# Side-chain replacements in a nanobody against glutamyl-tRNA amidotransferase

The target was glutamyl-tRNA amidotransferase from Bacteroidota, possibly a single domain of it: MSSVQSQITDGIKDAMRSKDKIRLATLRDVKSKFMLELSKPGASEEVKDEDAIKIISKLHRQRVDTSEVYKEQNREDLAVDELAQAEILAEFLPKALSESEIESKVAEIIEQTGASGMGDMGRVMGMASAAMAGRADGKVISGFVRNQLLK

The starting binder was a nanobody (VHH): EVQLVESGGGLVQAGGSLRLFCAASGFLLSKYFNAWLRQAPGKRREWVAYINWFGDTGYADSVRDRFTISRDNAKNTVSLQMNSLKPEDTAIYFCAADHSGGFGGFGNPDGYDHWGQGTQVTVSS

The predicted pose of the binder on its target:
């Protein structure tokens, strides 16, 4: 099965053939970020799937967040373009976790670490974010972490 | 376009105060975990303070009771009030924002999604 990096490369070729300007621009931005990752000291020869998913998830969140700013400015015309790009990025991300799945994973991490109180918030959030990278909203994760730590 | 811009840095005498500001464009700070980090010459970047989606705050031990982080959602800014400054507080201060909780794998100061360019704070004796 092809890697995420290969899927992006193939997607760019397909977007060029179909003249899909929005898809092409979106996927070229992903490739640009992959190239930056590969240029770092100590980088591997290719972008591993877990790192590719982290990069794509970050780009996806950026489009969603920018669309929210445009909506607050009454610029729905610009928000639509951002959300179209977000949908394209989502094609390369794993399926989102349900709230119950997120709650269960947070509970497991808190139990495993013995965390209590808000002084442990940062430690638990680091572990939870890594475990659910690309599959859960950080605010939703933090809400369950906060709720569990305050018990 | 997504951007964080710090301001308010400068030269100050020991015991003095400064207030740093960080303005965001292209995203809402309230949707992100927000942090201040700093890097002294020849040192690793270290975490200073955070404010999360719910307004909870936390501080590194070295700055506790001297620094206060706050966020103004209406202006889309986060600030750091720094009182009783010491020469060891001399560093480049960075504003950072992260969707997933700000620690990029527990305690990793390089794991944030968005970074400002930094603002220099110099505390003279």
């Amino acid at each position: 099965m092809s890697s995420v990096q290969s899927q992006i490369t193939d997607g760019i070729k397909d977007a060029m053939r179909s003249k899909d300007k929005i898809r092409l621009a979106t996927l070229r931005d992903v490739k640009s970020k992959f190239m930056l990752e590969l240029s770092k000291p100590g980088a591997s020869e290719e972008v591993k799937d877990e790192d590719a998913i982290k990069i794509i998830s970050k780009l996806h969140r950026q489009r969603v967040d920018t669309s929210e700013v445009y909506k607050e400015q009454n610029r729905e015309d610009l928000a639509v373009d951002e959300l179209a790009q977000a949908e394209i990025l989502a094609e390369f991300l794993p399926k989102a976790l349900s709230e119950s799945e997120i709650e269960s994973k947070v509970a497991e991490i808190i139990e495993q670490t013995g965390a209590s109180g808000m002084g442990d918030m940062g430690r638990v959030m680091g572990m939870a974010s890594a475990a659910m990278a690309g599959r859960a909203d950080g605010k939703v994760i933090s809400g369950f972490v906060r709720n569990q730590l305050l018990k | 376009e997504v951007q964080l811009v710090e301001s308010g840095g400068g030269l100050v005498q020991a015991g003095g105060s400064l207030r740093l500001f960080c303005a965001a464009s292209g995203f809402l700070l309230s949707k992100y975990f927000n942090a201040w980090l700093r890097q002294a010459p020849g040192k690793r970047r270290e975490w200073v303070a955070y404010i999360n989606w719910f307004g909870d705050t936390g501080y590194a031990d070295s700055v506790r009771d001297r620094f206060t982080i706050s966020r103004d959602n209406a202006k889309n800014t986060v600030s750091l009030q720094m009182n009783s400054l010491k020469p060891e507080d001399t560093a480049i201060y960075f504003c950072a924002a992260d969707h997933s909780g700000g620690f990029g794998g527990f305690g990793n100061p390089d794991g944030y999604d968005h970074w400002g360019q930094g603002t220099q704070v110099t505390v003279s004796s």

Residues were numbered sequentially along each chain, without an antibody numbering scheme. All structures and binding effects came from computation rather than experiment.

On one side of the site, a target helix presented Asp65, Glu68, Val69 and Glu72 to the nanobody's first binding loop, CDR1. On the other, target Met118, Gly138, Lys139, Ser142, Gly143 and Arg146 met CDR2. CDR3 reached target Arg61, Gly122, Arg123 and Ser129. Each mutant was made from, and compared with, the best design so far, called the template.

## 1. Tyr112→Phe and Asp113→Asn

These CDR3 replacements reduced predicted binding. Binder Tyr112 had made no lasting contact, and Asp113 had only grazed target Lys58. Neutralizing the aspartate may have removed a weak attraction, but the mutant could not be placed reliably on the target.

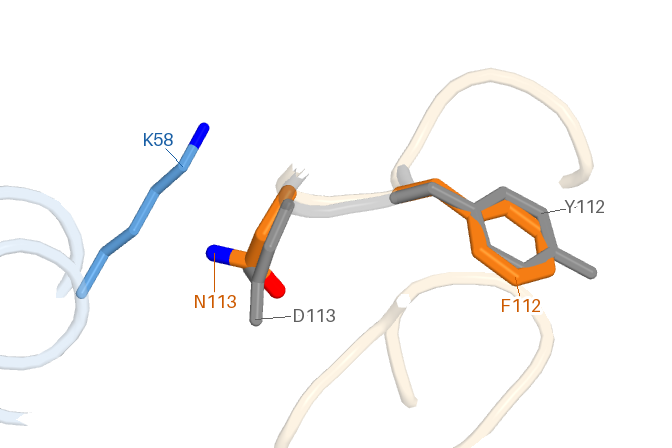
Asp113→Asn and Tyr112→Phe on the template's pose, with old side chains gray, new ones orange and target Lys58 blue. Dashes in these pictures mark polar contacts in a single prediction; the text goes by what most predictions agree on, which may be fewer bonds.

## 2. Asp56→Met and Ser100→Asn

This pair was predicted to destabilize the complex. Binder Asp56 had rested against target Met118 and formed a salt bridge with Arg146, while binder Ser100 shared a backbone hydrogen bond with target Ser129. The new contacts were uncertain, but methionine cannot form a salt bridge, a plausible cost.

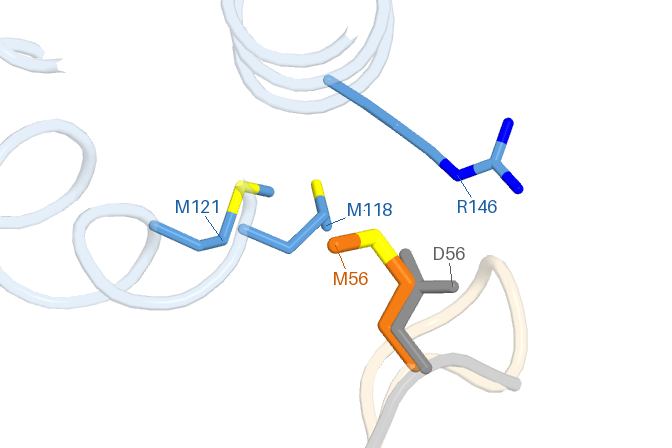
Asp56→Met on the template's pose, near target Met118, Met121 and Arg146.

## 3. Lys31→Arg and Gly101→Arg

Predicted binding fell with the two arginines. Binder Lys31 had lain against target Glu68, and Gly101 had brushed target Met125 and Ser129. The first replacement preserved charge, whereas the second added bulk that may have crowded CDR3. No dependable pose emerged to check this.

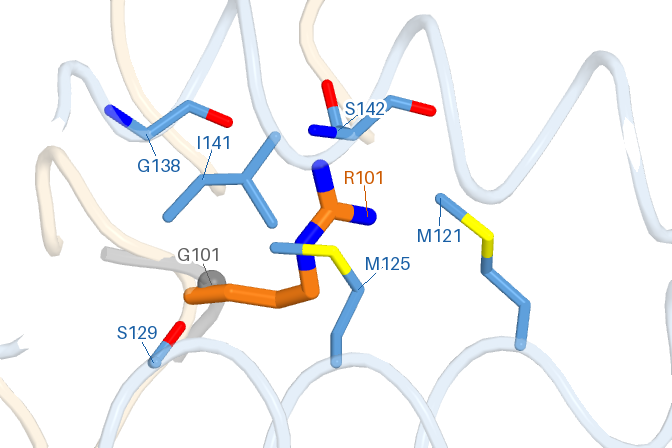
Gly101→Arg on the template's pose, among target Met125, Ser129, Gly138 and Ile141.

## 4. Trp53→Leu and Ser100→Tyr

Together these greatly reduced predicted binding. Binder Trp53 had covered target Gly138, Lys139 and Ser142, where the absence of a glycine side chain lets a flat ring approach the backbone. Leucine probably covered less, and tyrosine may have been too large for the serine's place beside target Ser129. The mutant's geometry remained unresolved.

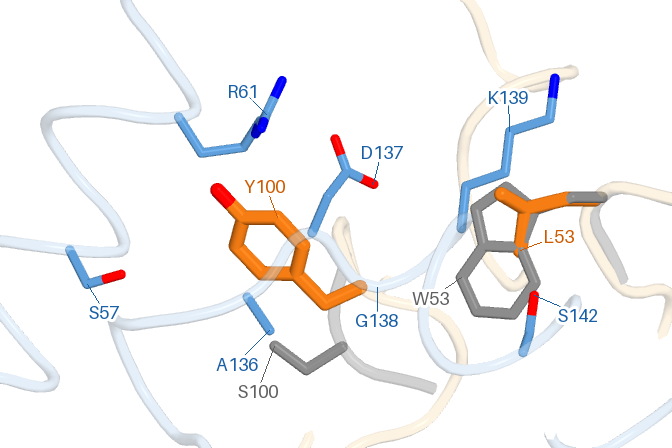
Trp53→Leu and Ser100→Tyr on the template's pose, with target Arg61, Gly138, Lys139 and Ser142.

## 5. Tyr32→Gly and Tyr112→Glu

Replacing both tyrosines was predicted to destabilize the complex severely. Binder Tyr32 had leaned on target Asp65 and hydrogen-bonded to it, whereas Tyr112 had no steady partner. Glycine offers neither ring nor hydroxyl, which could explain the loss, although the pose was uncertain and the added charge at 112 may also have mattered.

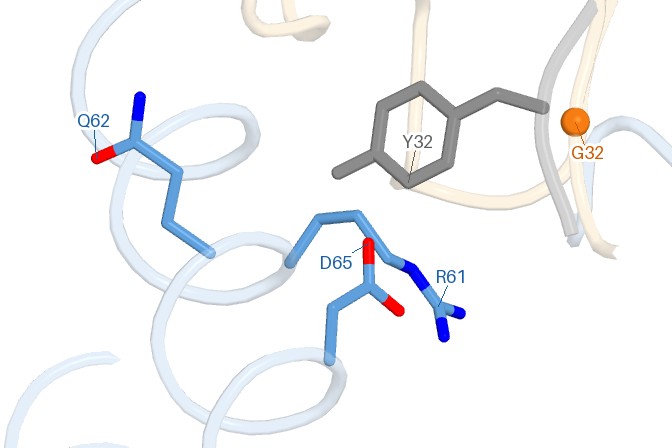
Tyr32→Gly on the template's pose, facing target Arg61, Gln62 and Asp65.

## 6. Trp53→Phe and His99→Asp

Predicted binding was reduced in this mutant. Phenylalanine offered a smaller ring to the patch around target Gly138. Binder His99 had touched and hydrogen-bonded to target Arg61. Aspartate could in principle pair with that arginine, but no trustworthy structure supported such a bridge.

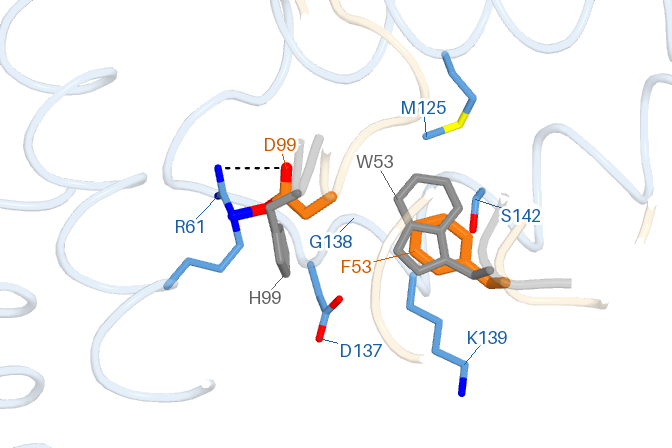
Trp53→Phe and His99→Asp, with target Arg61, Gly138, Lys139 and Ser142.

## 7. Lys31→Arg and Phe54→Thr

The combination weakened predicted binding. Binder Phe54 had lain across target Ser142, Gly143 and Arg146, a span that threonine was probably too short to cover. Arginine kept the positive charge that had faced target Glu68, but with no settled pose its own effect was unknown.

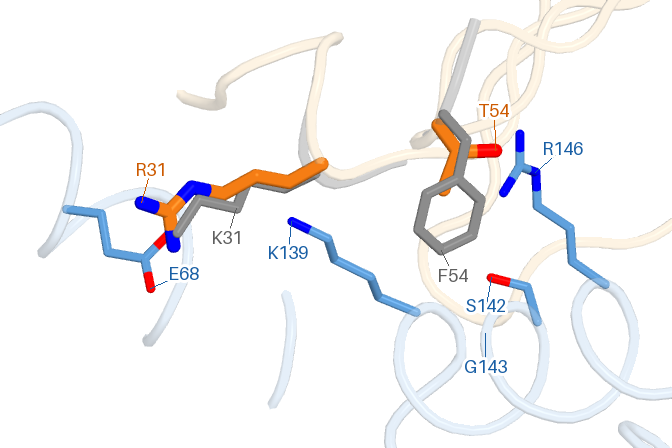
Phe54→Thr and Lys31→Arg on the template's pose, with target Glu68, Ser142, Gly143 and Arg146.

## 8. Leu28→Trp and Trp53→Gln

A less stable complex was predicted for this pair. Binder Leu28 had fitted against target Val69 and Glu72, where tryptophan may have been too bulky. At 53, flexible, polar glutamine replaced the broad ring over target Gly138. Neither new side chain could be located with confidence.

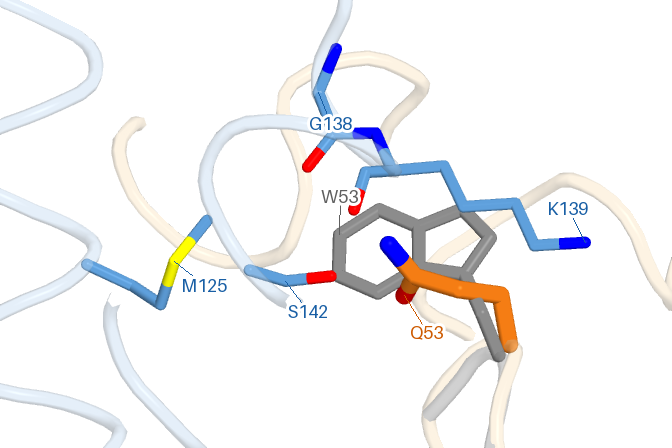
Trp53→Gln on the template's pose, near target Met125, Gly138, Lys139 and Ser142.

## 9. Trp53→Ile and Ser100→Arg

These replacements lowered predicted binding, so the starting design remained the template. Branched isoleucine presumably matched the patch around target Gly138 less well than a flat ring. Arginine brought length and charge where binder Ser100 had met target Ser129. The resulting contacts were undetermined.

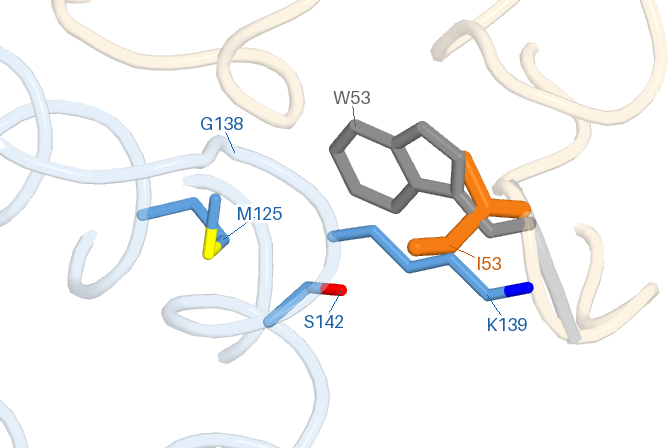
Trp53→Ile on the template's pose, beside target Met125, Gly138, Lys139 and Ser142.

## 10. Ser30→Arg and Phe103→Tyr

Predicted binding improved greatly, and this mutant became the template. Binder Ser30 had lacked a steady contact, but Arg30 formed a salt bridge with target Glu72. A long, positive side chain is well suited to reaching such an acidic helix.

Binder Phe103 had rested on target Gly122, whereas Tyr103 kept no consistent contact. The salt bridge was thus the more visible explanation, but neither replacement was tested alone.

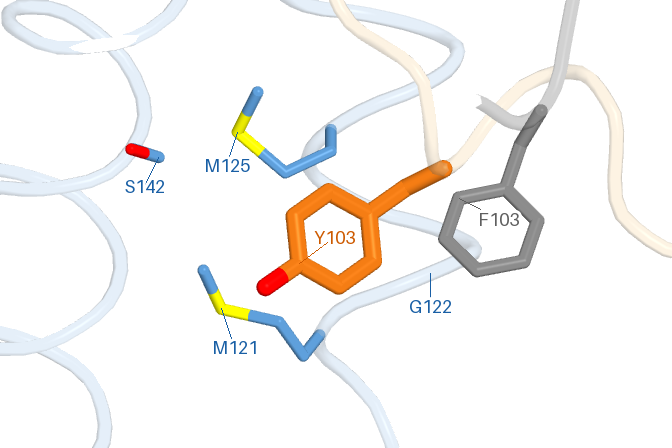
Phe103→Tyr, with the earlier binder laid onto the mutant's pose, near target Met121, Gly122, Met125 and Ser142.

## 11. Leu28→Phe and Ser100→Asp

Against the new template, this pair reduced predicted binding. Binder Phe28 met target Glu68, Val69 and Glu72, just as Leu28 did in that template. Binder Ser100 had by now only skimmed target Ser129 and Gly138, while Asp100 gained a salt bridge to target Arg61 and a backbone hydrogen bond to Ser129.

Elsewhere, binder Asp113 settled against target Lys58, and binder Phe27 lost contact with target Asp65. These mostly favorable-looking changes did not readily explain the decline.

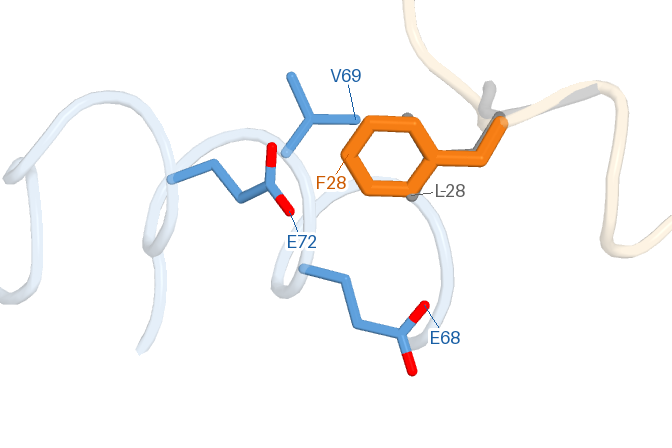
Leu28→Phe beside target Glu68, Val69 and Glu72.

## 12. Phe54→Trp and Tyr103→Met

The two replacements were predicted to destabilize the complex markedly. In the template, binder Phe54 lay against target Lys139, Ser142 and Gly143, where a larger ring may not have fitted. Binder Tyr103 had no steady partner but might have shaped CDR3. The mutant's placement was unreliable.

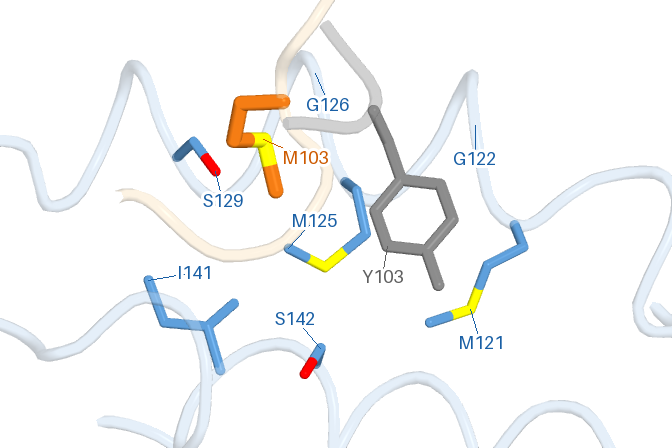
Tyr103→Met on the template's pose, near target Met121, Gly122, Met125 and Ser129.

## 13. Trp53→Phe and Tyr103→Phe

Predicted binding dropped sharply with these phenylalanines. One shrank the ring that had covered target Gly138, Lys139 and Ser142, and the other restored the starting residue at 103. No clear pose resulted even though binder Arg30 remained, suggesting that the larger ring, the tyrosine hydroxyl or both mattered.

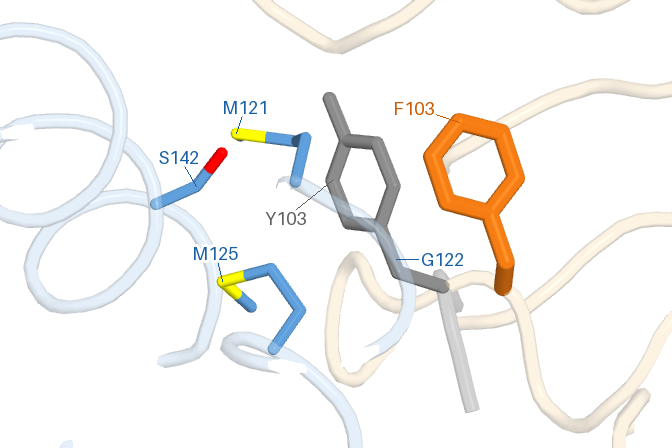
Tyr103→Phe, with target Met121, Gly122, Met125 and Ser142.

## 14. Tyr32→Gln and Trp53→Thr

A large reduction in predicted binding followed. The binder lost both the ring at target Asp65 and the ring over target Gly138, Lys139 and Ser142. Glutamine and threonine can form hydrogen bonds but probably could not replace that packing. Their positions were not established.

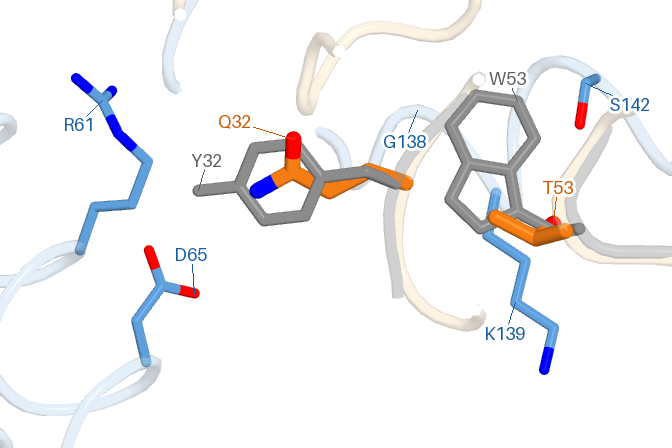
Trp53→Thr and Tyr32→Gln on the template's pose, with target Asp65, Gly138, Lys139 and Ser142.

## 15. Lys31→Asn and Gly102→Lys

This pair was predicted to stabilize the complex, and both replacements were carried forward. Binder Lys31 had formed a salt bridge with target Glu68 in the template, and Asn31 made a hydrogen bond to it instead. Binder Gly102 had no regular contact, while Lys102 lightly brushed target Gly126 and Ser129.

Next door, binder Gly101 gained a backbone hydrogen bond to target Ser129. Replacing a flexible glycine may have steadied the loop, although the benefit could also have come from the asparagine.

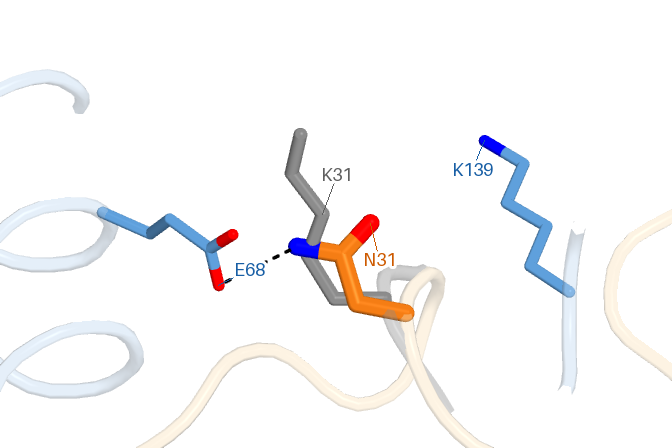
Lys31→Asn, with target Glu68 and Lys139.

## 16. Tyr32→Arg and Asp56→Gln

Predicted binding was greatly reduced, and the template was retained. Arginine might seem a good match for target Asp65, but it removed the tyrosine that had both packed and hydrogen-bonded there. Neutral glutamine could not keep the salt bridge from binder Asp56 to target Arg146. Either loss may have contributed, and the new arrangement was uncertain.

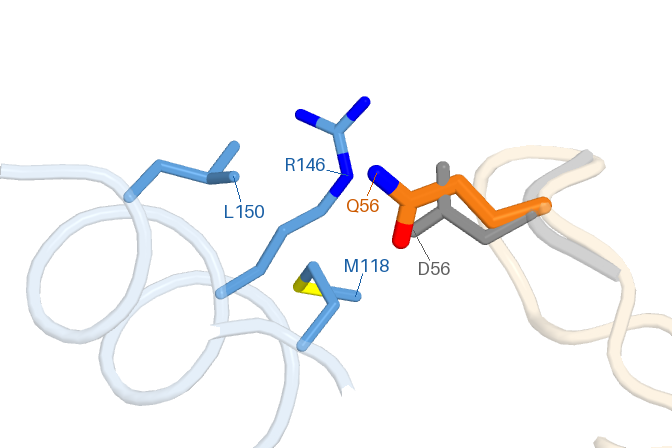
Asp56→Gln on the template's pose, near target Met118, Arg146 and Leu150.

## The final design and the target's preferences

Mutant 15 was the best design, carrying Ser30→Arg, Lys31→Asn, Gly102→Lys and Phe103→Tyr. Its predicted binding was far better than the starting nanobody's, and its interface was modelled with moderate confidence.

Its sequence was: EVQLVESGGGLVQAGGSLRLFCAASGFLLRNYFNAWLRQAPGKRREWVAYINWFGDTGYADSVRDRFTISRDNAKNTVSLQMNSLKPEDTAIYFCAADHSGKYGGFGNPDGYDHWGQGTQVTVSS

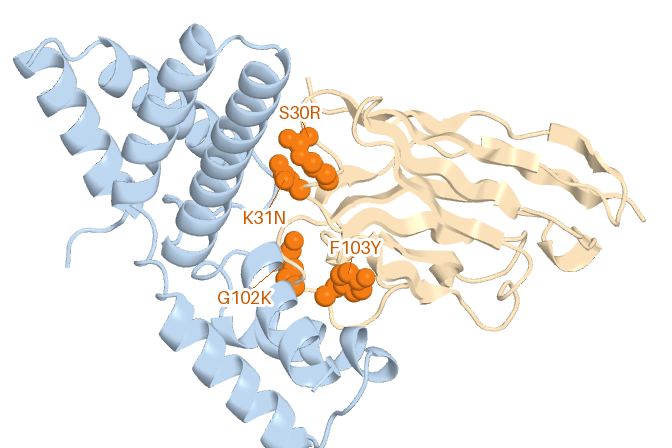
The whole final complex, with the target pale blue, the binder pale orange and side chains that differ from the start as orange spheres.

Along the target's acidic helix, the predictions favored a mixture of packing and polar partners. Binder Phe27 and Tyr32 met target Asp65, and binder Leu28 lay against target Glu68, Val69 and Glu72. A long positive side chain at binder position 30 reached Glu72, while a neutral hydrogen-bond donor at 31 sufficed for Glu68.

In CDR2, they favored tryptophan at 53 and phenylalanine at 54 over the surface around target Gly138 and Gly143, with an acid at 56 for target Arg146. In CDR3, the preferred design kept His99 against target Arg61, small residues at 100 and 101 near target Ser129, and Phe106 on target Gly122. Binder Lys102 and Tyr103 accompanied gains despite little direct contact.

The predictions argued against shrinking binder Trp53, replacing Tyr32 or Phe54, neutralizing Asp56, or enlarging Ser100 or Gly101. Because every mutant carried two replacements, these preferences were inferences from pairs rather than effects isolated at single positions.